The target is a bacterial DUF433 domain-containing protein, with this sequence: MKVTDWKERISIDPNVCHGKPCIKGTRIWVSLIVDNLAFGSSEEEIFEAYPSLTREDIRAALAYAAEMARERYVDIPIKQTA

The starting binder is a nanobody of 118 residues: QVQLVESGGGLVQAGGSLRLSCAASRSDFIFYSMGWYRQAPGKQRELVADIIGLKRTNYADSVKGRFTIARDNAKNTAYLQMNSLKPEDTAVYYCNAIDQDDGGRELWGQGTQVTVSS

Predicted starting complex, target first:
Amino acid sequence: MKVTDWKERISIDPNVCHGKPCIKGTRIWVSLIVDNLAFGSSEEEIFEAYPSLTREDIRAALAYAAEMARERYVDIPIKQTA
Amino acid sequence: QVQLVESGGGLVQAGGSLRLSCAASRSDFIFYSMGWYRQAPGKQRELVADIIGLKRTNYADSVKGRFTIARDNAKNTAYLQMNSLKPEDTAVYYCNAIDQDDGGRELWGQGTQVTVSS
């Protein structure tokens, strides 16, 4: 599976993180990751502080932010009930 | 529910220093931010300093160069080093945090008194 497709790693689910974009399977906001990177935290510092994250998760957060910066509609899957 | 507990307040002479601590009651929570507000009698509560994530800091202009905020994420603890204290720094200091687990709910400590005598 392709390692950088942010749609596979980002959740926007009302029942998880109250609908805020977060890393799937965690409760870590995309904005927290982006803020840490923007203010000079290394990936290693982020992994130490947030051990549930992977490098692919960091790249997914950046890809999400890049898509939002393009100012266009993004089709993000909503959790479906089985 | 996590609680924030402040410590380190007290009485100090002008020009002195204090170090405030704010500890979360559990270390397994993830806070977007931690910070300090203060409220003097007859005034509105004002931001003193906060830290977002690991390194993004903000300070009120009145404390820049004198106060330093730091965060120990392993312990969910924030520290406020207050140097060169002035009588106008006298206030109740409140710890604040933004809790990611509860949708960005603000958490507040009960406050610690800082009194700076002239």
């Amino acid at each position: 599976m392709k390692v950088t497709d942010w749609k596979e790693r980002i959740s926007i689910d009302p029942n998880v993180c109250h609908g805020k974009p977060c890393i799937k399977g965690t409760r870590i906001w995309v904005s927290l990751i982006v803020d840490n990177l923007a203010f000079g935290s290394s990936e290693e510092e982020i992994f130490e502080a947030y051990p549930s994250l992977t490098r692919e998760d960091i790249r997914a957060a950046l890809a999400y932010a890049a898509e939002m910066a393009r100012e266009r509609y993004v089709d993000i899957p909503i959790k479906q009930t089985a | 529910q996590v609680q924030l507990v402040e410590s380190g307040g007290g009485l100090v002479q002008a020009g002195g220093s204090l170090r405030l601590s704010c500890a979360a009651s559990r270390s397994d929570f993830i806070f977007y931010s931690m910070g300090w507000y203060r409220q003097a009698p007859g005034k509105q509560r004002e931001l003193v300093a906060d830290i977002i994530g690991l390194k993004r800091t903000n300070y009120a202009d009145s404390v820049k160069g004198r106060f330093t905020i730091a965060r120990d994420n392993a312990k969910n603890t924030a520290y406020l080093q207050m140097n060169s204290l002035k009588p106008e720094d006298t206030a109740v200091y409140y710890c604040n945090a933004i809790d990611q687990d509860d949708g960005g709910r603000e958490l507040w400590g009960q406050g610690t008194q800082v009194t700076v005598s002239s």

The site on the target combines helical residues (S31, L32, D35, N36, F39, E45, A49) with loop residues (C17, H18, R27, I28, W29, G40, S41, Y50). The nanobody meets it through I30 and Y32 in CDR1, L54, K55 and R56 in CDR2, and Q100, D101 and G103 in CDR3. Numbering runs sequentially along each chain and follows no antibody scheme.

All structures and binding outcomes here are computed, not measured. Each candidate is made from, and compared with, the template: the best design so far.

## Candidate 1: position 32

Mutating Y to R at position 32 is predicted to weaken binding. The tyrosine lies against the target's W29 and L32 and hydrogen-bonds to its D35. Arginine keeps only the W29 contact. Although it could in principle pair with aspartate, this partly hydrophobic spot seems better served by a ring with a hydroxyl.

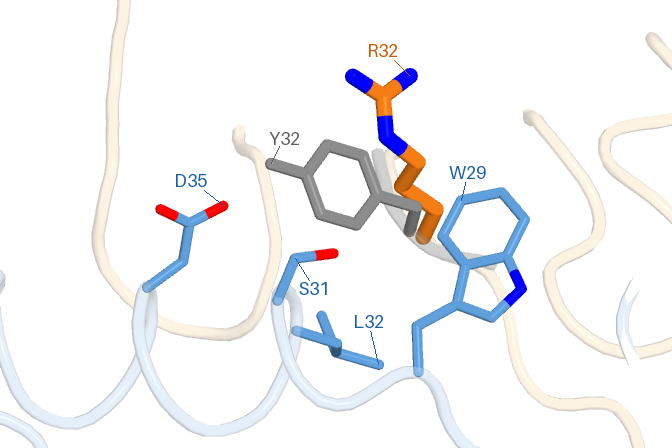
Y to R at position 32 near the target's W29, L32 and D35, with the old side chain gray, the new one orange and target residues blue. Each close-up shows one of several predicted models, with close polar atoms joined by dashes; the text counts only contacts that most of the models share.

## Candidate 2: position 54

With L to T at position 54, the candidate ranks far lower. The leucine nestles against the target's N36, E45 and A49, while its backbone hydrogen-bonds to N36. With threonine, the complex cannot be modelled reliably. A shorter, more polar side chain probably cannot fill the same space.

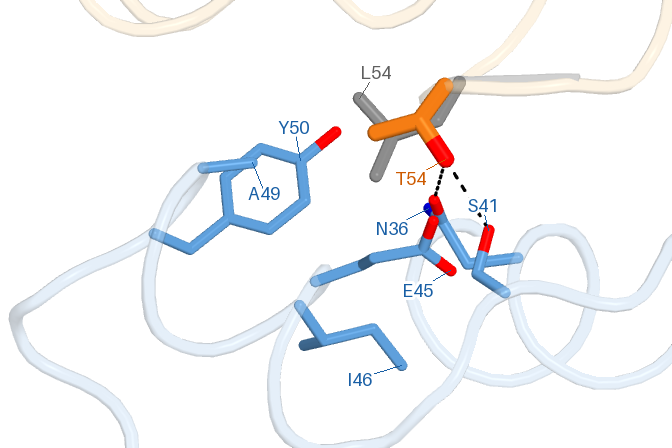
L to T at position 54, with the target's N36, E45 and A49.

## Candidate 3: positions 52, 100 and 102

Together, I to L at position 52, Q to W at 100 and D to Q at 102 underperform in silico. Tryptophan still touches the target's W29 but lacks glutamine's hydrogen bond to that residue's backbone. Position 52 stays marginal, position 102 loses a faint contact with the target's H18, and the binder's D101 loses its salt bridge to the target's R27. No single mutation can be blamed.

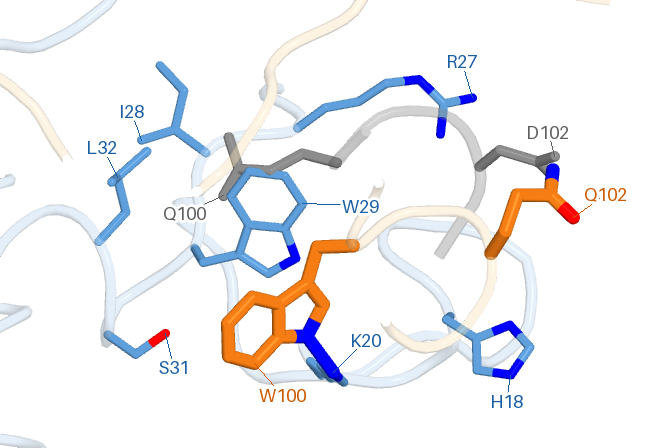
Q to W at position 100 and D to Q at 102, near the target's H18, R27 and W29.

## Candidate 4: position 30

I to T at position 30 is predicted to be tolerated, ranking about level with the template, which stays unchanged. Isoleucine touches the target's I28 and Y50, and threonine only Y50. The I28 contact therefore seems to contribute little.

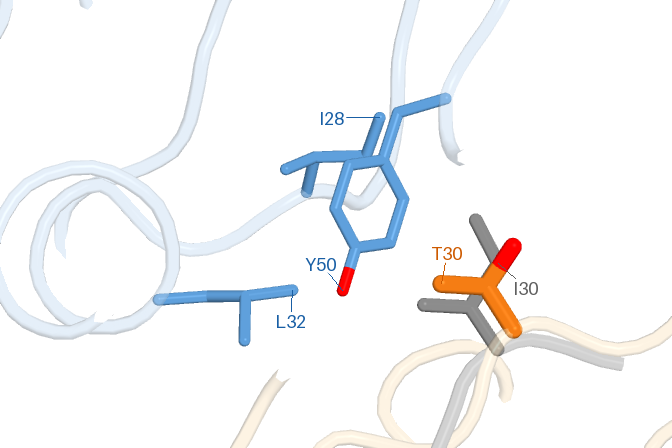
I to T at position 30, beside the target's I28 and Y50.

## Candidate 5: positions 54 and 101

Combining L to S at position 54 with D to E at 101 is predicted to be highly damaging. No dependable pose emerges to compare with leucine's packing or aspartate's salt bridge to the target's R27. Glutamate preserves the charge, so candidate 2 makes the lost leucine the likelier cause.

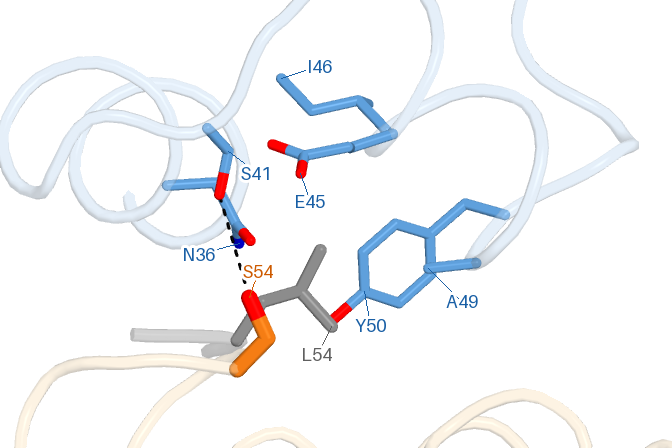
L to S at position 54, with the target's N36, E45 and A49.

## Candidate 6: positions 29, 98 and 100

F to S at position 29, I to L at 98 and Q to I at 100 jointly outperform the template in silico. L98 rests against the target's W29, which I98 only grazed. I100 trades glutamine's hydrogen bond for packing across the target's R27, I28 and W29. Position 29 makes no lasting contact either way, and the binder's L54 loses touch with the target's E45.

Better nonpolar coverage of the tryptophan plausibly explains the gain, though no mutation is isolated. All three enter the template.

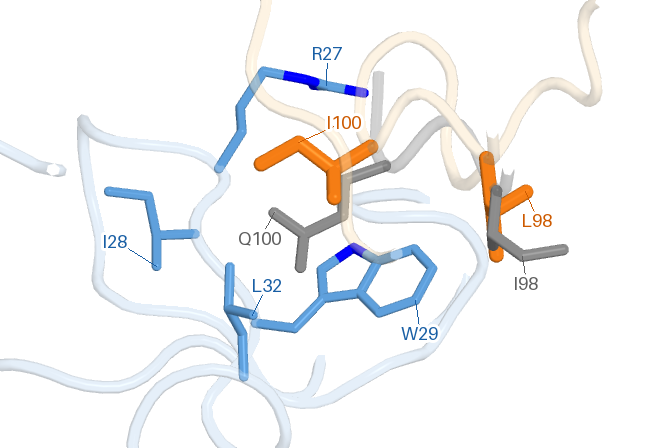
Q to I at position 100 and I to L at 98, near the target's R27, I28 and W29.

## Candidate 7: positions 55, 56 and 100

A candidate with K to Q at position 55, R to Y at 56 and I to W at 100 is predicted to bind much more weakly. Glutamine hydrogen-bonds to the target's backbone at F39 and G40 but cannot replace lysine's salt bridge to E45. Tyrosine keeps arginine's contact with the target's F39 but not its salt bridge to D35. Tryptophan touches the target's K20 and W29, leaving R27 and I28. Any of these losses could contribute.

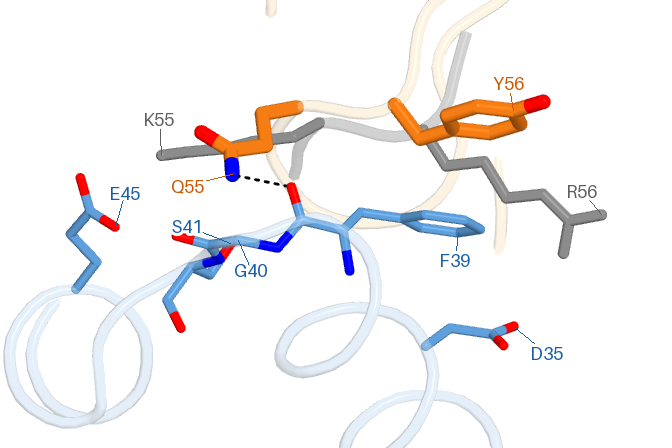
K to Q at position 55 and R to Y at 56, with the target's D35, F39, G40 and E45.

## Candidate 8: positions 30 and 54

Pairing I to F at position 30 with L to F at 54 ranks far lower. The modelled pose is too uncertain to show what replaces isoleucine's contacts with the target's I28 and Y50, or leucine's with N36 and A49. Both positions stay hydrophobic, so the bulk or shape of one or both rings may be the problem.

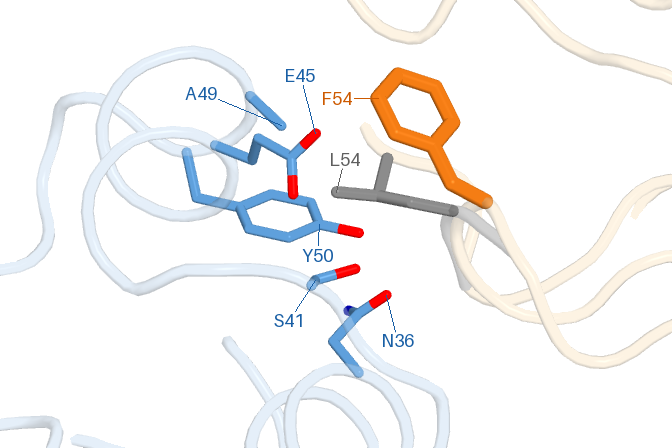
L to F at position 54, overlaid on the template's pose near the target's N36, A49 and Y50.

## Candidate 9: positions 54 and 100

L to N at position 54 with I to V at 100 underperforms badly in silico, again without a trustworthy pose. Asparagine is close to leucine in size but polar, which may suit the surface by the target's A49 poorly. Valine also shortens the side chain covering the target's R27, I28 and W29, so the effects are mixed.

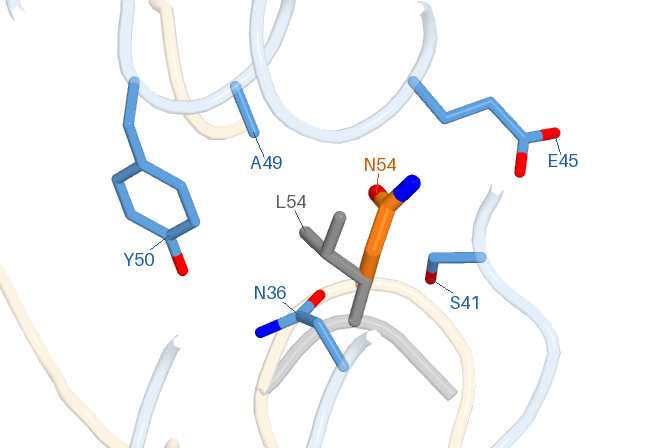
L to N at position 54, with the target's N36, A49 and Y50.

## Candidate 10: positions 55 and 103

Predicted binding is much weaker with K to N at position 55 and G to Y at 103. Asparagine hydrogen-bonds to the target's S41 but gives up lysine's bond to G40 and salt bridge to E45. Tyrosine gains packing and a backbone hydrogen bond at the target's H18, which glycine only skims in this template. These gains do not compensate, and the missing positive charge is a plausible cause.

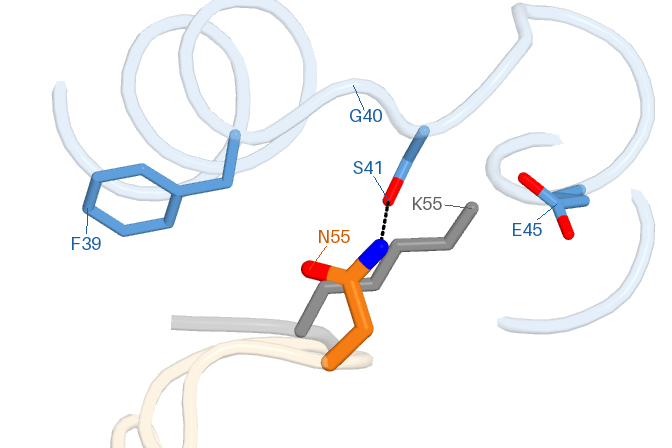
K to N at position 55, near the target's G40, S41 and E45.

## Candidate 11: positions 100 and 104

I to V at position 100 plus G to N at 104 ranks lower. Valine retains the target's W29 but no longer reaches R27 or I28. Asparagine, like the glycine before it, makes only glancing contact. Reduced packing may explain the drop, as may the loss of glycine's flexibility.

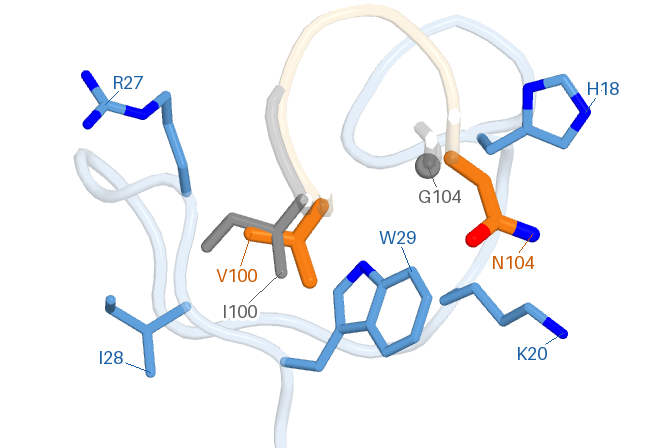
I to V at position 100 and G to N at 104, with the target's R27, I28 and W29.

## Candidate 12: positions 33 and 57

S to G at position 33 and T to K at 57 are together predicted to be neutral. Neither position engages the target consistently, before or after. The binder's Y32 gains a hydrogen bond to the backbone of the target's S31 without a clear benefit, and the template is retained.

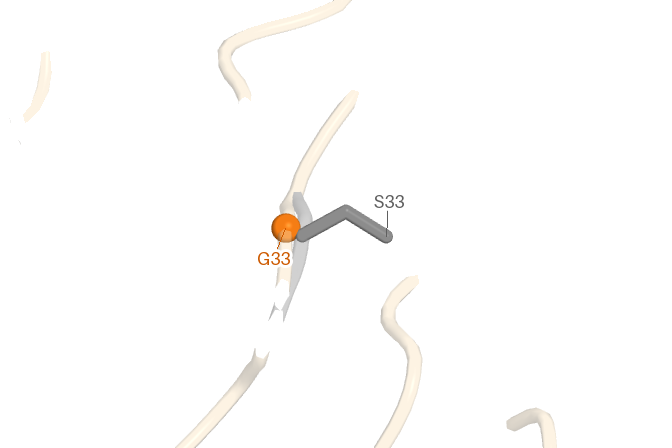
S to G at position 33, with no target residue close enough to draw.

## Candidate 13: position 103

On its own, G to D at position 103 is predicted to be damaging. Glycine lightly brushes the target's C17, H18, K20 and W29, whereas aspartate settles against H18. Elsewhere, the binder's Y32 loses packing with the target's S31, and its L54 regains the target's E45. The contacts give no clear explanation, but this loop may prefer glycine's small size and flexibility.

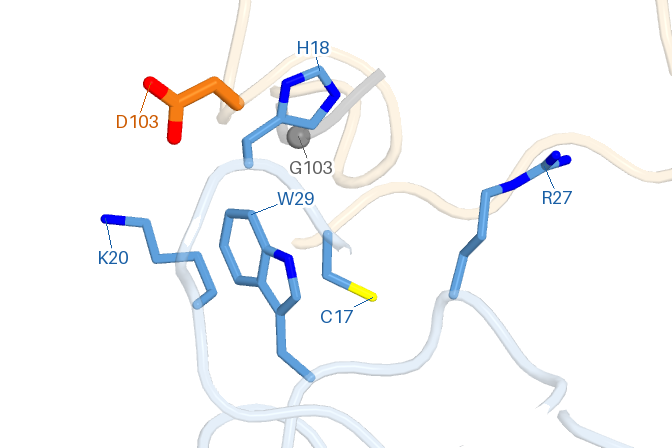
G to D at position 103, near the target's C17, H18, K20 and W29.

## Candidate 14: positions 30 and 101

The candidate carrying I to Q at position 30 and D to N at 101 underperforms in silico. Glutamine keeps the target's Y50 and drops I28, as the tolerated threonine did. Position 101 remains only loosely associated with the target's R27. Despite some new contacts elsewhere, the binder's I100 and Y32 lose packing with the target's W29 and S31 respectively, so the cost may be indirect.

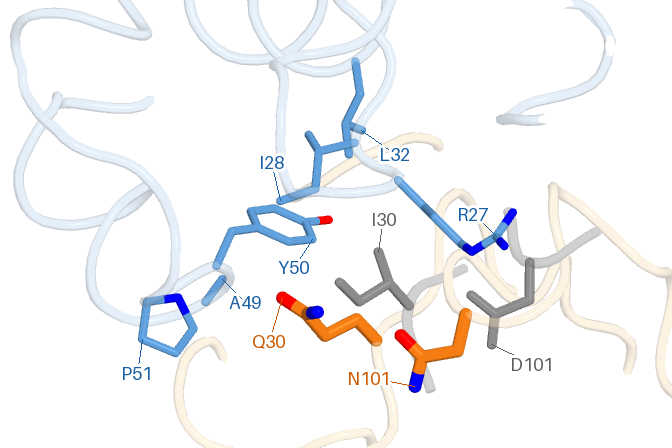
I to Q at position 30 and D to N at 101, with the target's R27, I28 and Y50.

## Candidate 15: position 54

L to S at position 54, this time alone, ranks far lower and yields no reliable pose. Serine can therefore cause a large drop without candidate 5's second mutation. Its backbone could still hydrogen-bond to the target's N36, which suggests that leucine's side-chain fit against N36 and A49 is what anchors this loop.

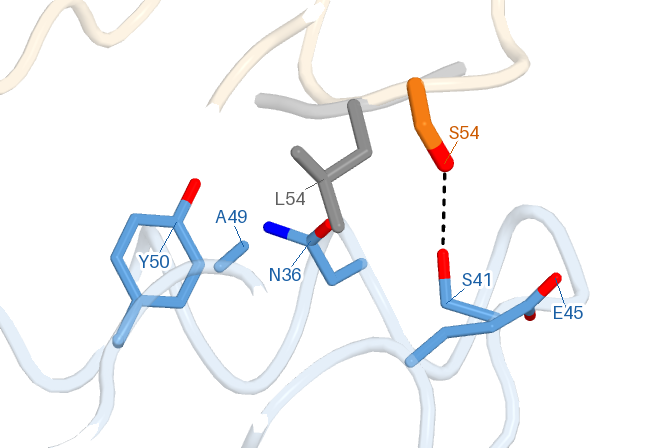
L to S at position 54, beside the target's N36, A49 and Y50.

## Candidate 16: positions 55, 100 and 102

K to Q at position 55, I to W at 100 and D to K at 102 are predicted to be severely damaging in combination. Glutamine contacts the target's F39 and S41 but forfeits the E45 salt bridge. Tryptophan again exchanges the target's R27 and I28 for K20, and position 102 drifts from H18. The first two mutations also appear in candidate 7, making them the main suspects.

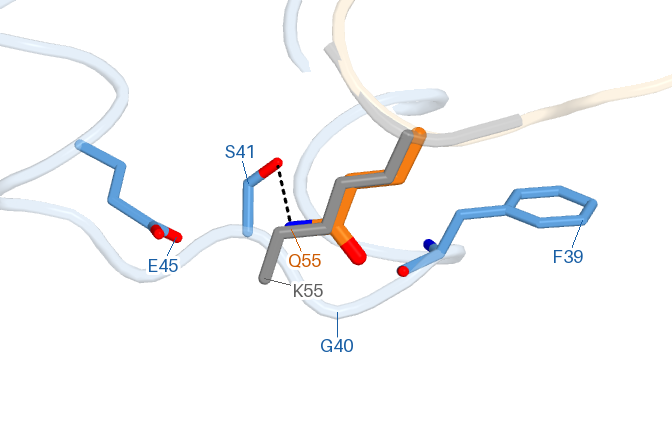
K to Q at position 55, with the target's F39, S41 and E45.

## Candidate 17: position 53

With G to A at position 53, the nanobody is predicted to bind more tightly. Glycine only hovers near the target's L32, N36 and Y50, while alanine fits against D35 and N36. The binder's Y32 also gains a hydrogen bond to the backbone of the target's S31. The added methyl probably fills a small gap and may steady the loop. A53 joins the template.

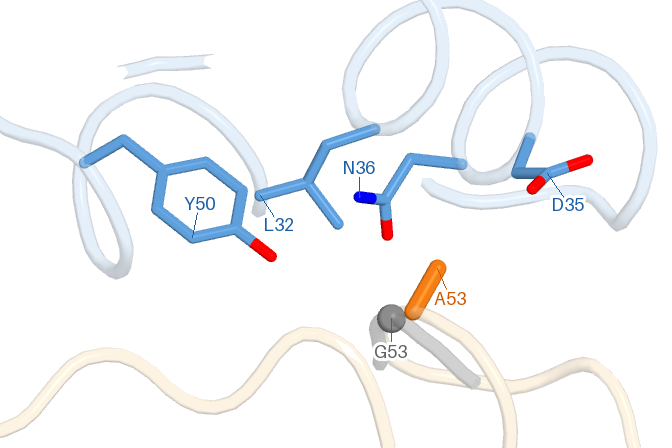
G to A at position 53, near the target's L32, D35, N36 and Y50.

## Candidate 18: positions 56 and 101

R to G at position 56 together with D to S at 101 is predicted to be advantageous. In this template, arginine leans on the target's F39 without a salt bridge, while aspartate forms one with the target's R27. Both new residues make only faint contact with those partners. The binder's I52 now meets the target's F39, and its I100 leaves R27.

Removing arginine may let I52 approach the aromatic ring, but the contacts do not fully explain the gain. Both mutations are kept.

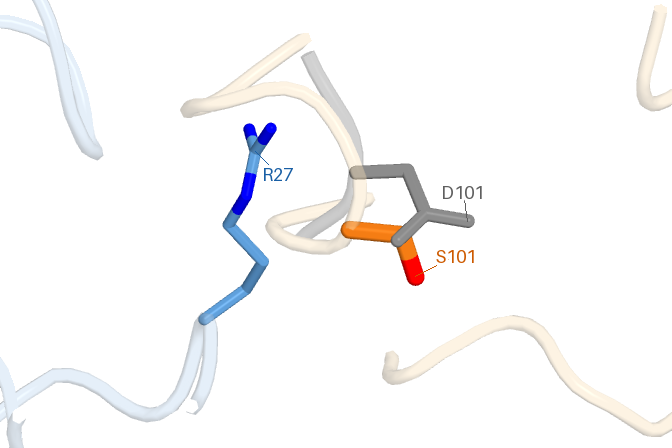
D to S at position 101, beside the target's R27.

## What the target favors

Candidate 18 is the best design overall, ranking far higher than the starting nanobody with a confidently modelled interface. It carries S29, A53, G56, L98, I100 and S101: QVQLVESGGGLVQAGGSLRLSCAASRSDSIFYSMGWYRQAPGKQRELVADIIALKGTNYADSVKGRFTIARDNAKNTAYLQMNSLKPEDTAVYYCNALDISDGGRELWGQGTQVTVSS

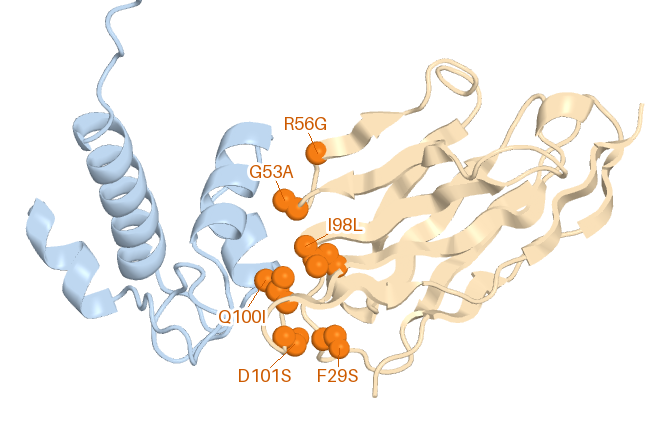
The final complex, with the target pale blue, the binder pale orange and side chains that differ from the start shown as orange spheres.

The predictions favor a close-fitting CDR2. Leucine at 54 has the strongest support, sitting against the target's N36, A49 and Y50; every candidate with a smaller, polar or aromatic replacement ranks far lower. Alanine at 53 adds packing against the target's D35 and N36, and isoleucine at 52 meets its F39. Lysine at 55 supplies a positive charge for the target's E45 and appears worth keeping, although its neutral replacements occur only alongside other mutations.

Around the target's W29, the predictions favor tyrosine at 32, which combines packing with hydrogen bonds to the target's S31, L32 and D35, and aliphatic side chains in CDR3: leucine at 98 and isoleucine at 100. Glycine suits position 103, where the backbone hydrogen-bonds to the target's H18. Position 30, by the target's Y50, accepts isoleucine or threonine.

The predictions argue against replacing L54 or neutralizing K55, and against arginine at 32 or aspartate at 103. Tryptophan and valine at 100 are also doubtful, though neither is tested alone. The starting salt bridges from positions 56 and 101 appear dispensable, since the best design has neither.